# Comparing nanobody substitutions against a CopY family regulator

The target is a CopY family transcriptional regulator.

Target sequence: MPNLGELERSVMNVLWDAADPLSVREVQDALGDRDLAYTTVMTVLDRLGGKDMVDRERDGRAFRYVARMTRDAATSEVLHAALDASGDRTSALLHFARTVDPSEAAALRAVLAEIEAADDSA

Starting nanobody, numbered sequentially rather than by an antibody scheme: ELQLVESGGGLVQAGGSLTVSCAASGFIVGDTIMHWSRQAPGKERELVATILIQGRTRYADTVKGRFTISRDNAKNTLYLQMNSLKPEDTAMYYCARSSSLDGEGAYWGQGTQVTVSG

A model of the two together, with the target as the first chain:
Amino acid sequence: MPNLGELERSVMNVLWDAADPLSVREVQDALGDRDLAYTTVMTVLDRLGGKDMVDRERDGRAFRYVARMTRDAATSEVLHAALDASGDRTSALLHFARTVDPSEAAALRAVLAEIEAADDSA
Amino acid sequence: ELQLVESGGGLVQAGGSLTVSCAASGFIVGDTIMHWSRQAPGKERELVATILIQGRTRYADTVKGRFTISRDNAKNTLYLQMNSLKPEDTAMYYCARSSSLDGEGAYWGQGTQVTVSG
């Protein structure tokens, strides 16, 4: 997940919340309280395409845009990149794990238990 | 690291049904756009079905109403249920993890053969 500006993040949230690919006008309408110009929204979507965050398809004379990956998958890529950059992935991961709050620790335990159960059933 | 393994192909009579599967590893099938494509001998590869990250599905006109794409995130598996099979459906079927809606830059499995007789 590349470093997104505030407006880029707002556009991505619109796309992540949508059930269908959206036109520039539809994204503009979803951000209507920001009073953005059509060309501004189009420029942000094009920039997000260059960052591999969105894809587009032709719908007649216009394009519709869709997120290439889920919010959680994009976040996971950022986490993996940080671990890769750390120089010691295990040390970084253990340090992070020791600083999570109790609700995060509970969530991690639940997911690890699910993974272990699935491996046993396989 | 990243693998796609298709299975479930075989010989089936016209009018019959068959489900093919694609087991994925190295990523979660629900996190990206996924496709089924097919290629008959001497023909170009044809996009058959697509499932978007939000779960919306799309189909080629040649299979609409007969084929259903689905996924099971717990098993990390993509499925294609094929009903009312015709001899024209005979092809090697591939699942693909794609970075775009038009299939550009797709990572493909090795495929599973579906043969429809009669």

All structures and binding effects here are computed estimates that would need confirming by experiment.

## Trial 1: G30K

Binder G30, in CDR1, only grazes target T70. True or false: lysine here would cost some binding.

Result: False; predicted binding is about the same, and the starting design remains the parent sequence. Lysine also just grazes T70, so its charge seems to add little.

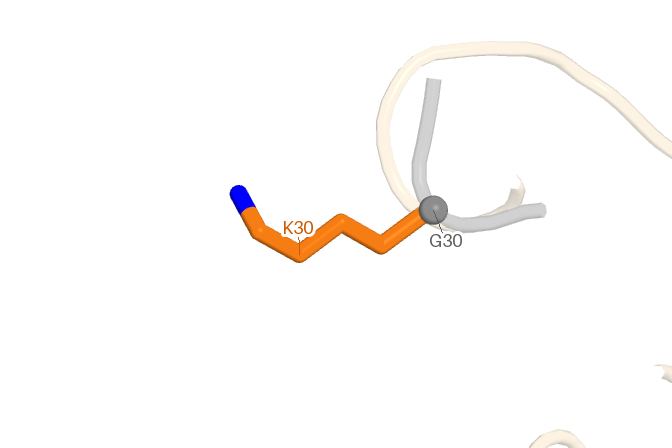
G30K, with the old residue gray and the new one orange; target residues, elsewhere blue, are too distant to draw. Throughout, dashed lines are the polar contacts of just the one model drawn; the text goes by what most predictions agree on, which may be fewer bonds.

## Trial 2: L52M

In CDR2, binder L52 rests against target P21. How does methionine stack up against it?

Result: Roughly level in predicted binding, so leucine stays. Methionine brushes target P21, E57 and V66, while binder R56 settles against P21, perhaps offsetting the looser fit.

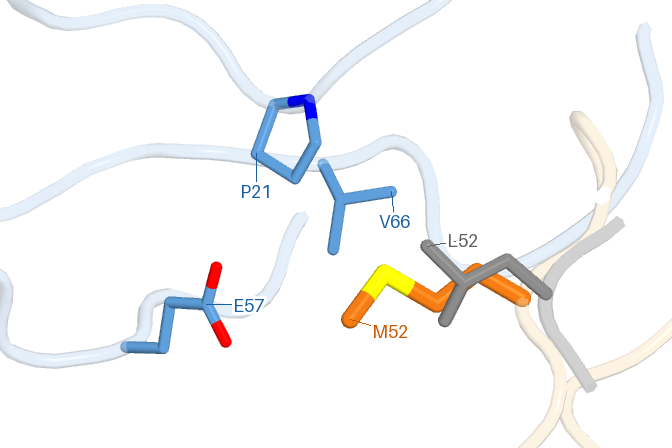
L52M beside target P21, E57 and V66.

## Trial 3: S100F

Binder S100, in CDR3, makes marginal contact with target D55. Does phenylalanine strengthen binding?

Result: No, modelled binding stays about the same, and serine remains. The ring finds no lasting partner, and the binder shifts. Its I33 gains packing and a backbone hydrogen bond with target R68, its R56 meets target P21, and its L101 loses packing against target E57. These changes may cancel out.

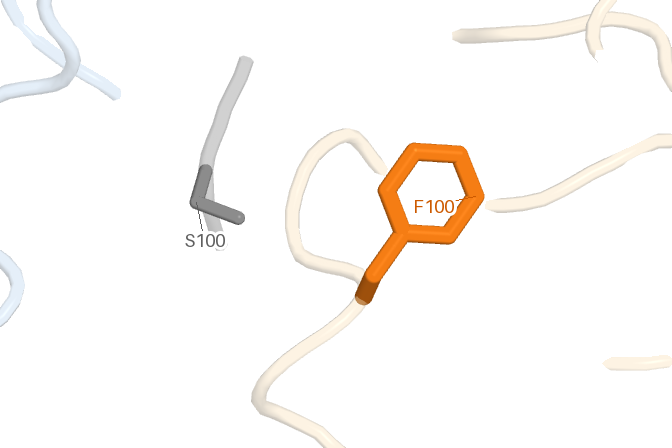
S100F, with the old binder overlaid on the new pose and no target residue near enough to draw.

## Trial 4: I33W

Binder I33, in CDR1, lightly touches target V66, A67 and R68. Can you tell whether tryptophan damages the interface?

Result: Yes, predicted binding suffers, so isoleucine stays. The variant cannot be placed reliably on the target; the large ring may simply not fit.

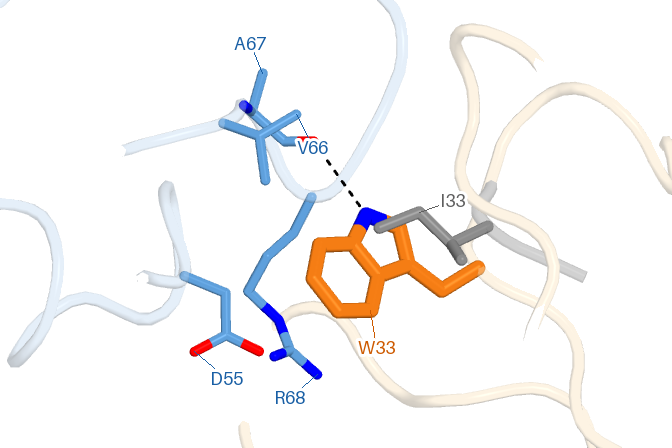
I33W with target D55, V66, A67 and R68.

## Trial 5: D31Q

Binder D31, in CDR1, pairs backbones with target T70, hydrogen-bonds to it additionally, and lies against target A73. True or false: glutamine would cost some binding.

Result: True, computed binding weakens, and aspartate is retained. No dependable binding arrangement emerges. The longer, neutral side chain may disturb the hydrogen bonding at T70.

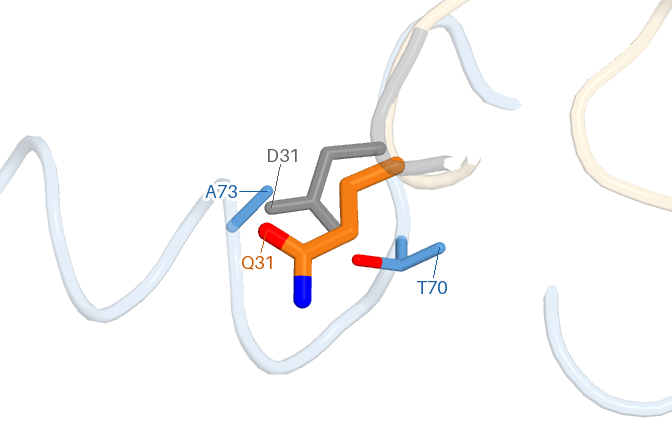
D31Q near target T70 and A73.

## Trial 6: I53S

Binder I53, in CDR2, nestles against target A67, M69 and T70. How does the serine variant compare with the parent sequence?

Result: Behind it in predicted binding, so I53 stays. The modelled placement becomes uncertain. Small, polar serine probably cannot replace isoleucine's hydrophobic packing.

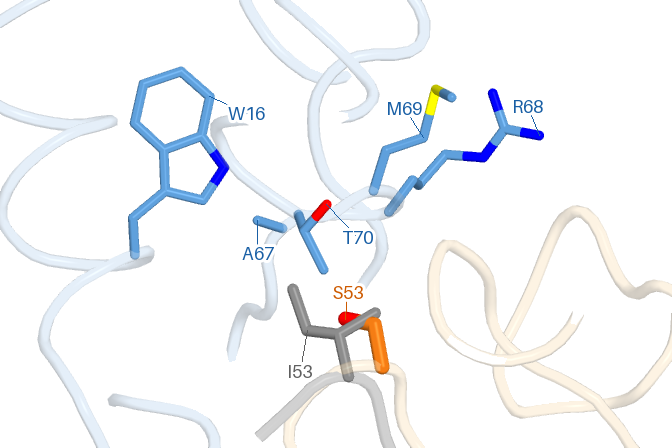
I53S among target W16, A67, R68, M69 and T70.

## Trial 7: R56Y

Binder R56, in CDR2, lies against target D20 and forms a salt bridge with it. Does tyrosine strengthen binding?

Result: No, predicted binding is about level, and the parent sequence stands. Tyrosine only skims D20, suggesting that the salt bridge brings little net benefit.

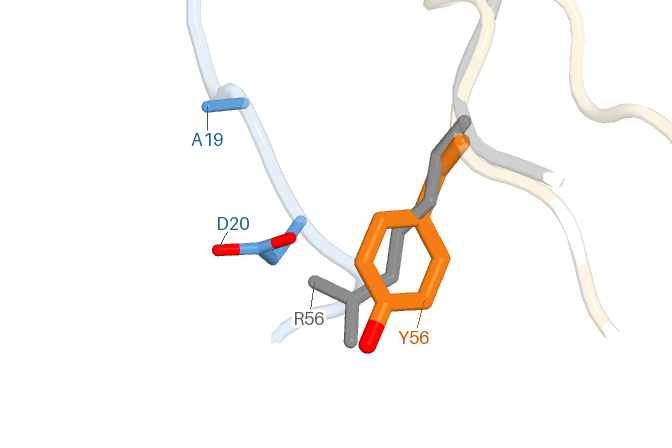
R56Y beside target A19 and D20.

## Trial 8: R56I

The same binder arginine, salt-bridged to target D20, now becomes isoleucine. Would you expect damage to the interface?

Result: No, predicted binding benefits, and R56I enters the parent sequence. Isoleucine sits against D20 without a salt bridge. Binder I33 gains packing and a backbone hydrogen bond with target R68, while binder Q54 loses its hydrogen bond to target L15 and binder L101 its packing against target E57. A compact hydrophobic side chain may seat better on this target loop than arginine or tyrosine.

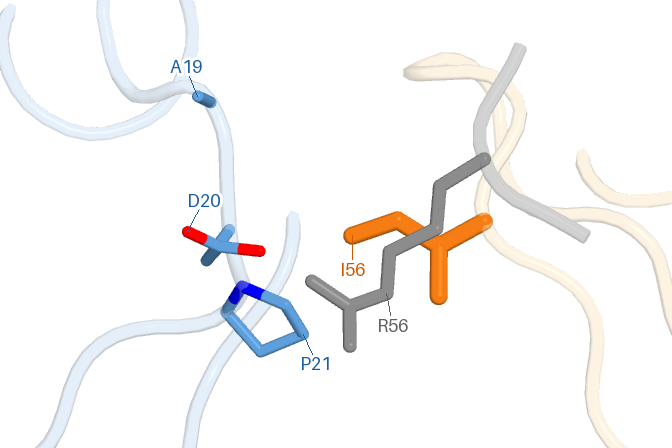
R56I with target A19, D20 and P21.

## Trial 9: D31Y

Binder D31 still hydrogen-bonds to target T70 and contacts A73. True or false: tyrosine would cost some binding.

Result: True, the predicted loss is large, and D31 stays. The complex cannot be modelled with confidence. A bulky ring probably cannot reproduce aspartate's close polar fit.

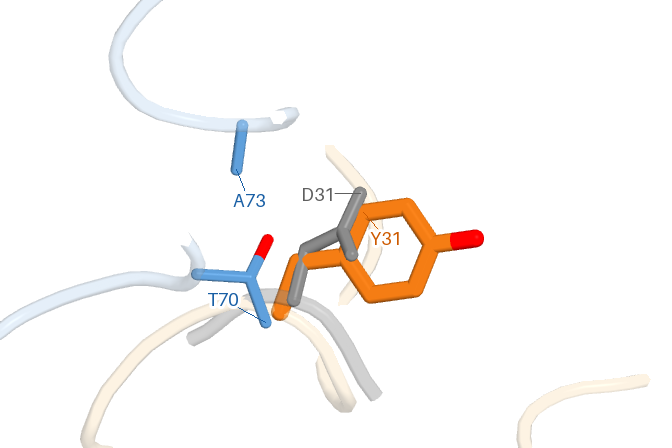
D31Y near target T70 and A73.

## Trial 10: D31L

Leucine now replaces binder D31 at its contact with target T70 and A73. How does this variant stack up against the parent sequence?

Result: Far behind it in the prediction, so aspartate remains. Again there is no trustworthy placement. Leucine branches like aspartate but is nonpolar; with glutamine and tyrosine also falling short, the site appears to want a short, charged hydrogen-bond acceptor.

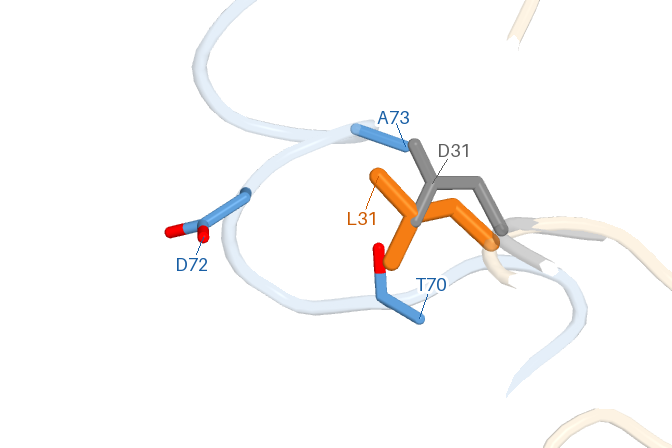
D31L overlaid on the earlier design's pose, with target T70, D72 and A73.

## Trial 11: R58Y

Binder R58, in CDR2, forms a salt bridge with E57 on a target strand. Does tyrosine strengthen binding?

Result: No, computed binding gets weaker, and R58 is kept. Tyrosine merely brushes target P21. Binder I56 gains packing against that proline, apparently too little to repay the lost charge pair.

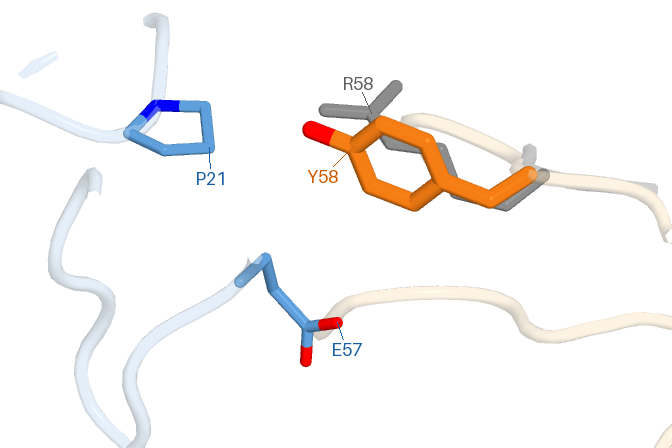
R58Y beside target P21 and E57.

## Trial 12: R58G

Binder R58, the salt-bridge partner of target E57, becomes glycine. Can you tell whether this harms the interface?

Result: Yes, predicted binding suffers greatly, so arginine stays. The binder's position is left uncertain. Glycine removes both charge and bulk and adds flexibility, which may explain a heavier loss than with tyrosine.

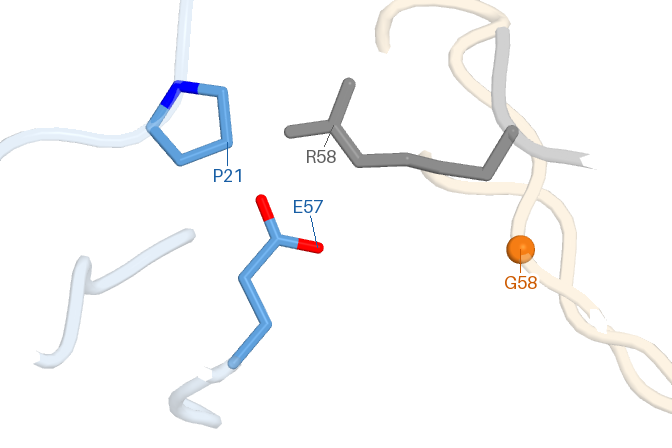
R58G with target P21 and E57.

## Trial 13: G30T

Binder G30 has only a glancing contact with target T70. True or false: threonine would cost some binding.

Result: False; predicted binding improves, and G30T joins the parent sequence. Threonine's contact with T70 is just as faint, so the contacts do not explain the gain.

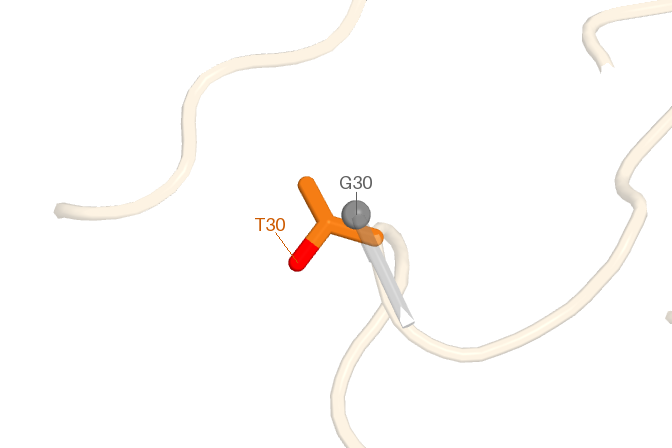
G30T, with no target residue close enough to show.

## Trial 14: I56R

Binder I56 rests against target D20. How does returning it to arginine compare with the parent sequence?

Result: Far behind in modelled binding, so I56 stays. Arginine keeps the packing and restores the salt bridge with D20. Stripping water from these charges may cost more than pairing them returns.

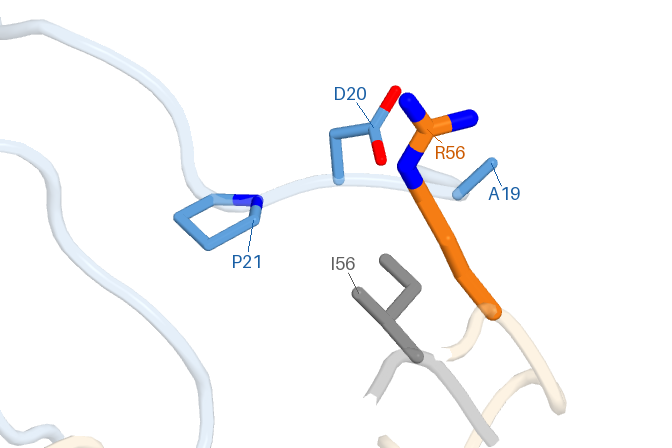
I56R beside target A19, D20 and P21.

## Trial 15: S100T

Binder S100 only grazes target D55. Does threonine, with its extra methyl group, strengthen binding?

Result: No, predicted binding weakens, and serine is retained. Threonine instead skims target D52 and R68. Such faint contacts leave it unclear why this substitution hurts when phenylalanine is tolerated in an earlier parent sequence.

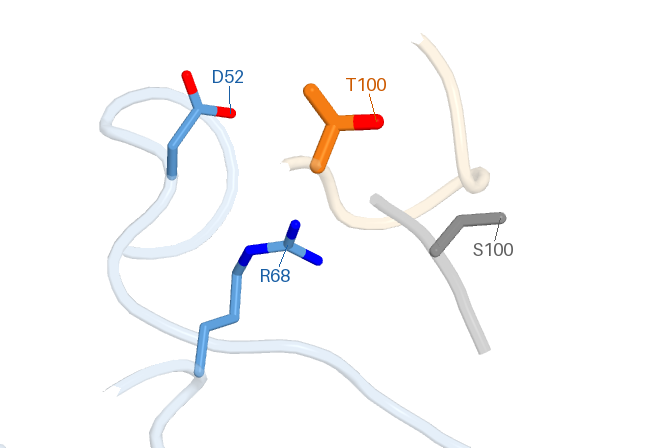
S100T with target D52 and R68, the old binder overlaid on the new pose.

## Trial 16: T32Y

Binder T32, in CDR1, lightly contacts target R68 and M69. Would you expect tyrosine to damage the interface?

Result: No, predicted binding benefits greatly, and T32Y is carried forward. Tyrosine lies against target M69 and A73 and hydrogen-bonds to E77. Its ring likely covers nonpolar surface beyond threonine's reach while delivering a hydroxyl to the target helix.

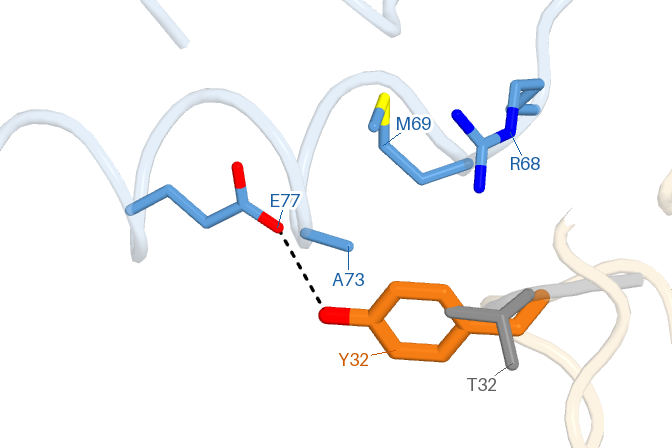
T32Y among target R68, M69, A73 and E77.

## Trial 17: I33T

Binder I33 now leans against target R68. True or false: threonine would cost some binding.

Result: True, computed binding falls, and isoleucine stays. Threonine trades that packing for a backbone hydrogen bond with R68, which also bonds to binder S98. Binder L101 loses its hydrogen bond to target D55 and its packing against target D55 and R56. The new polar contacts seem unable to cover these losses.

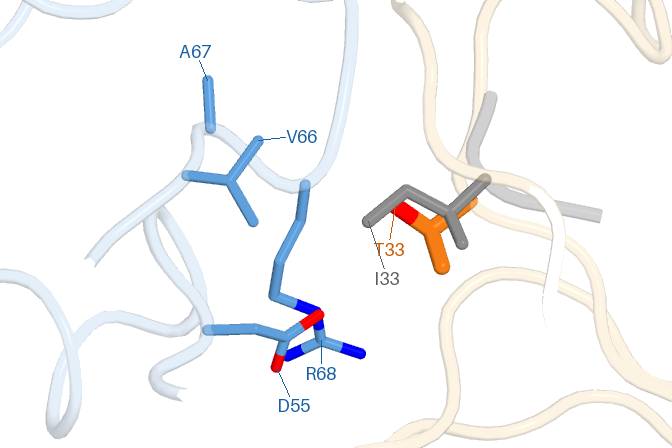
I33T with target D55, V66, A67 and R68.

## What this target wants from a binder

The best-ranked design carries G30T, T32Y and R56I and is predicted to bind far better than the start, with a confidently modelled interface.

Its sequence: ELQLVESGGGLVQAGGSLTVSCAASGFIVTDYIMHWSRQAPGKERELVATILIQGITRYADTVKGRFTISRDNAKNTLYLQMNSLKPEDTAMYYCARSSSLDGEGAYWGQGTQVTVSG

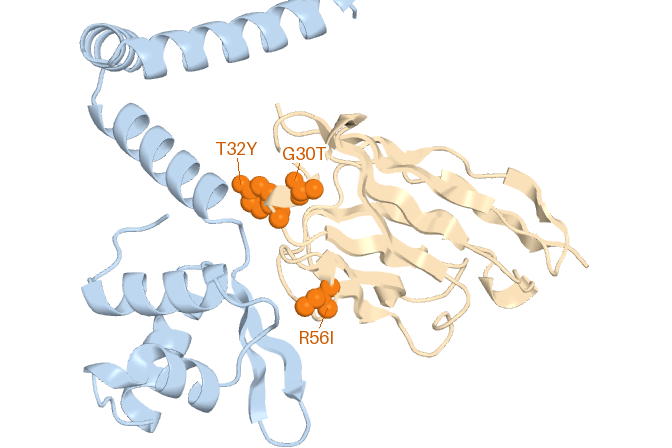
The whole complex, with the target pale blue, the binder pale orange and the side chains of G30T, T32Y and R56I as orange spheres.

In the binder's CDR1, the predictions favor a short acidic D31 against target T70, an aromatic Y32 reaching target M69, A73 and E77, and a medium-sized hydrophobic I33 against target R68. They also prefer threonine at binder position 30, for unclear reasons.

In CDR2, they favor hydrophobic I53 against target A67, M69 and T70, compact I56 beside target D20, and positively charged R58 paired with target E57. Leucine or methionine serves at binder position 52. Binder Q54 contacts target A19, and L101 in CDR3 lies along the target strand from D55 to E57, though neither is varied here.

The predictions argue against replacing binder D31 or R58, and against serine at 53, tryptophan or threonine at 33, and threonine at 100. Judge each salt bridge separately: arginine is favored at binder position 58, yet ranks below isoleucine at 56.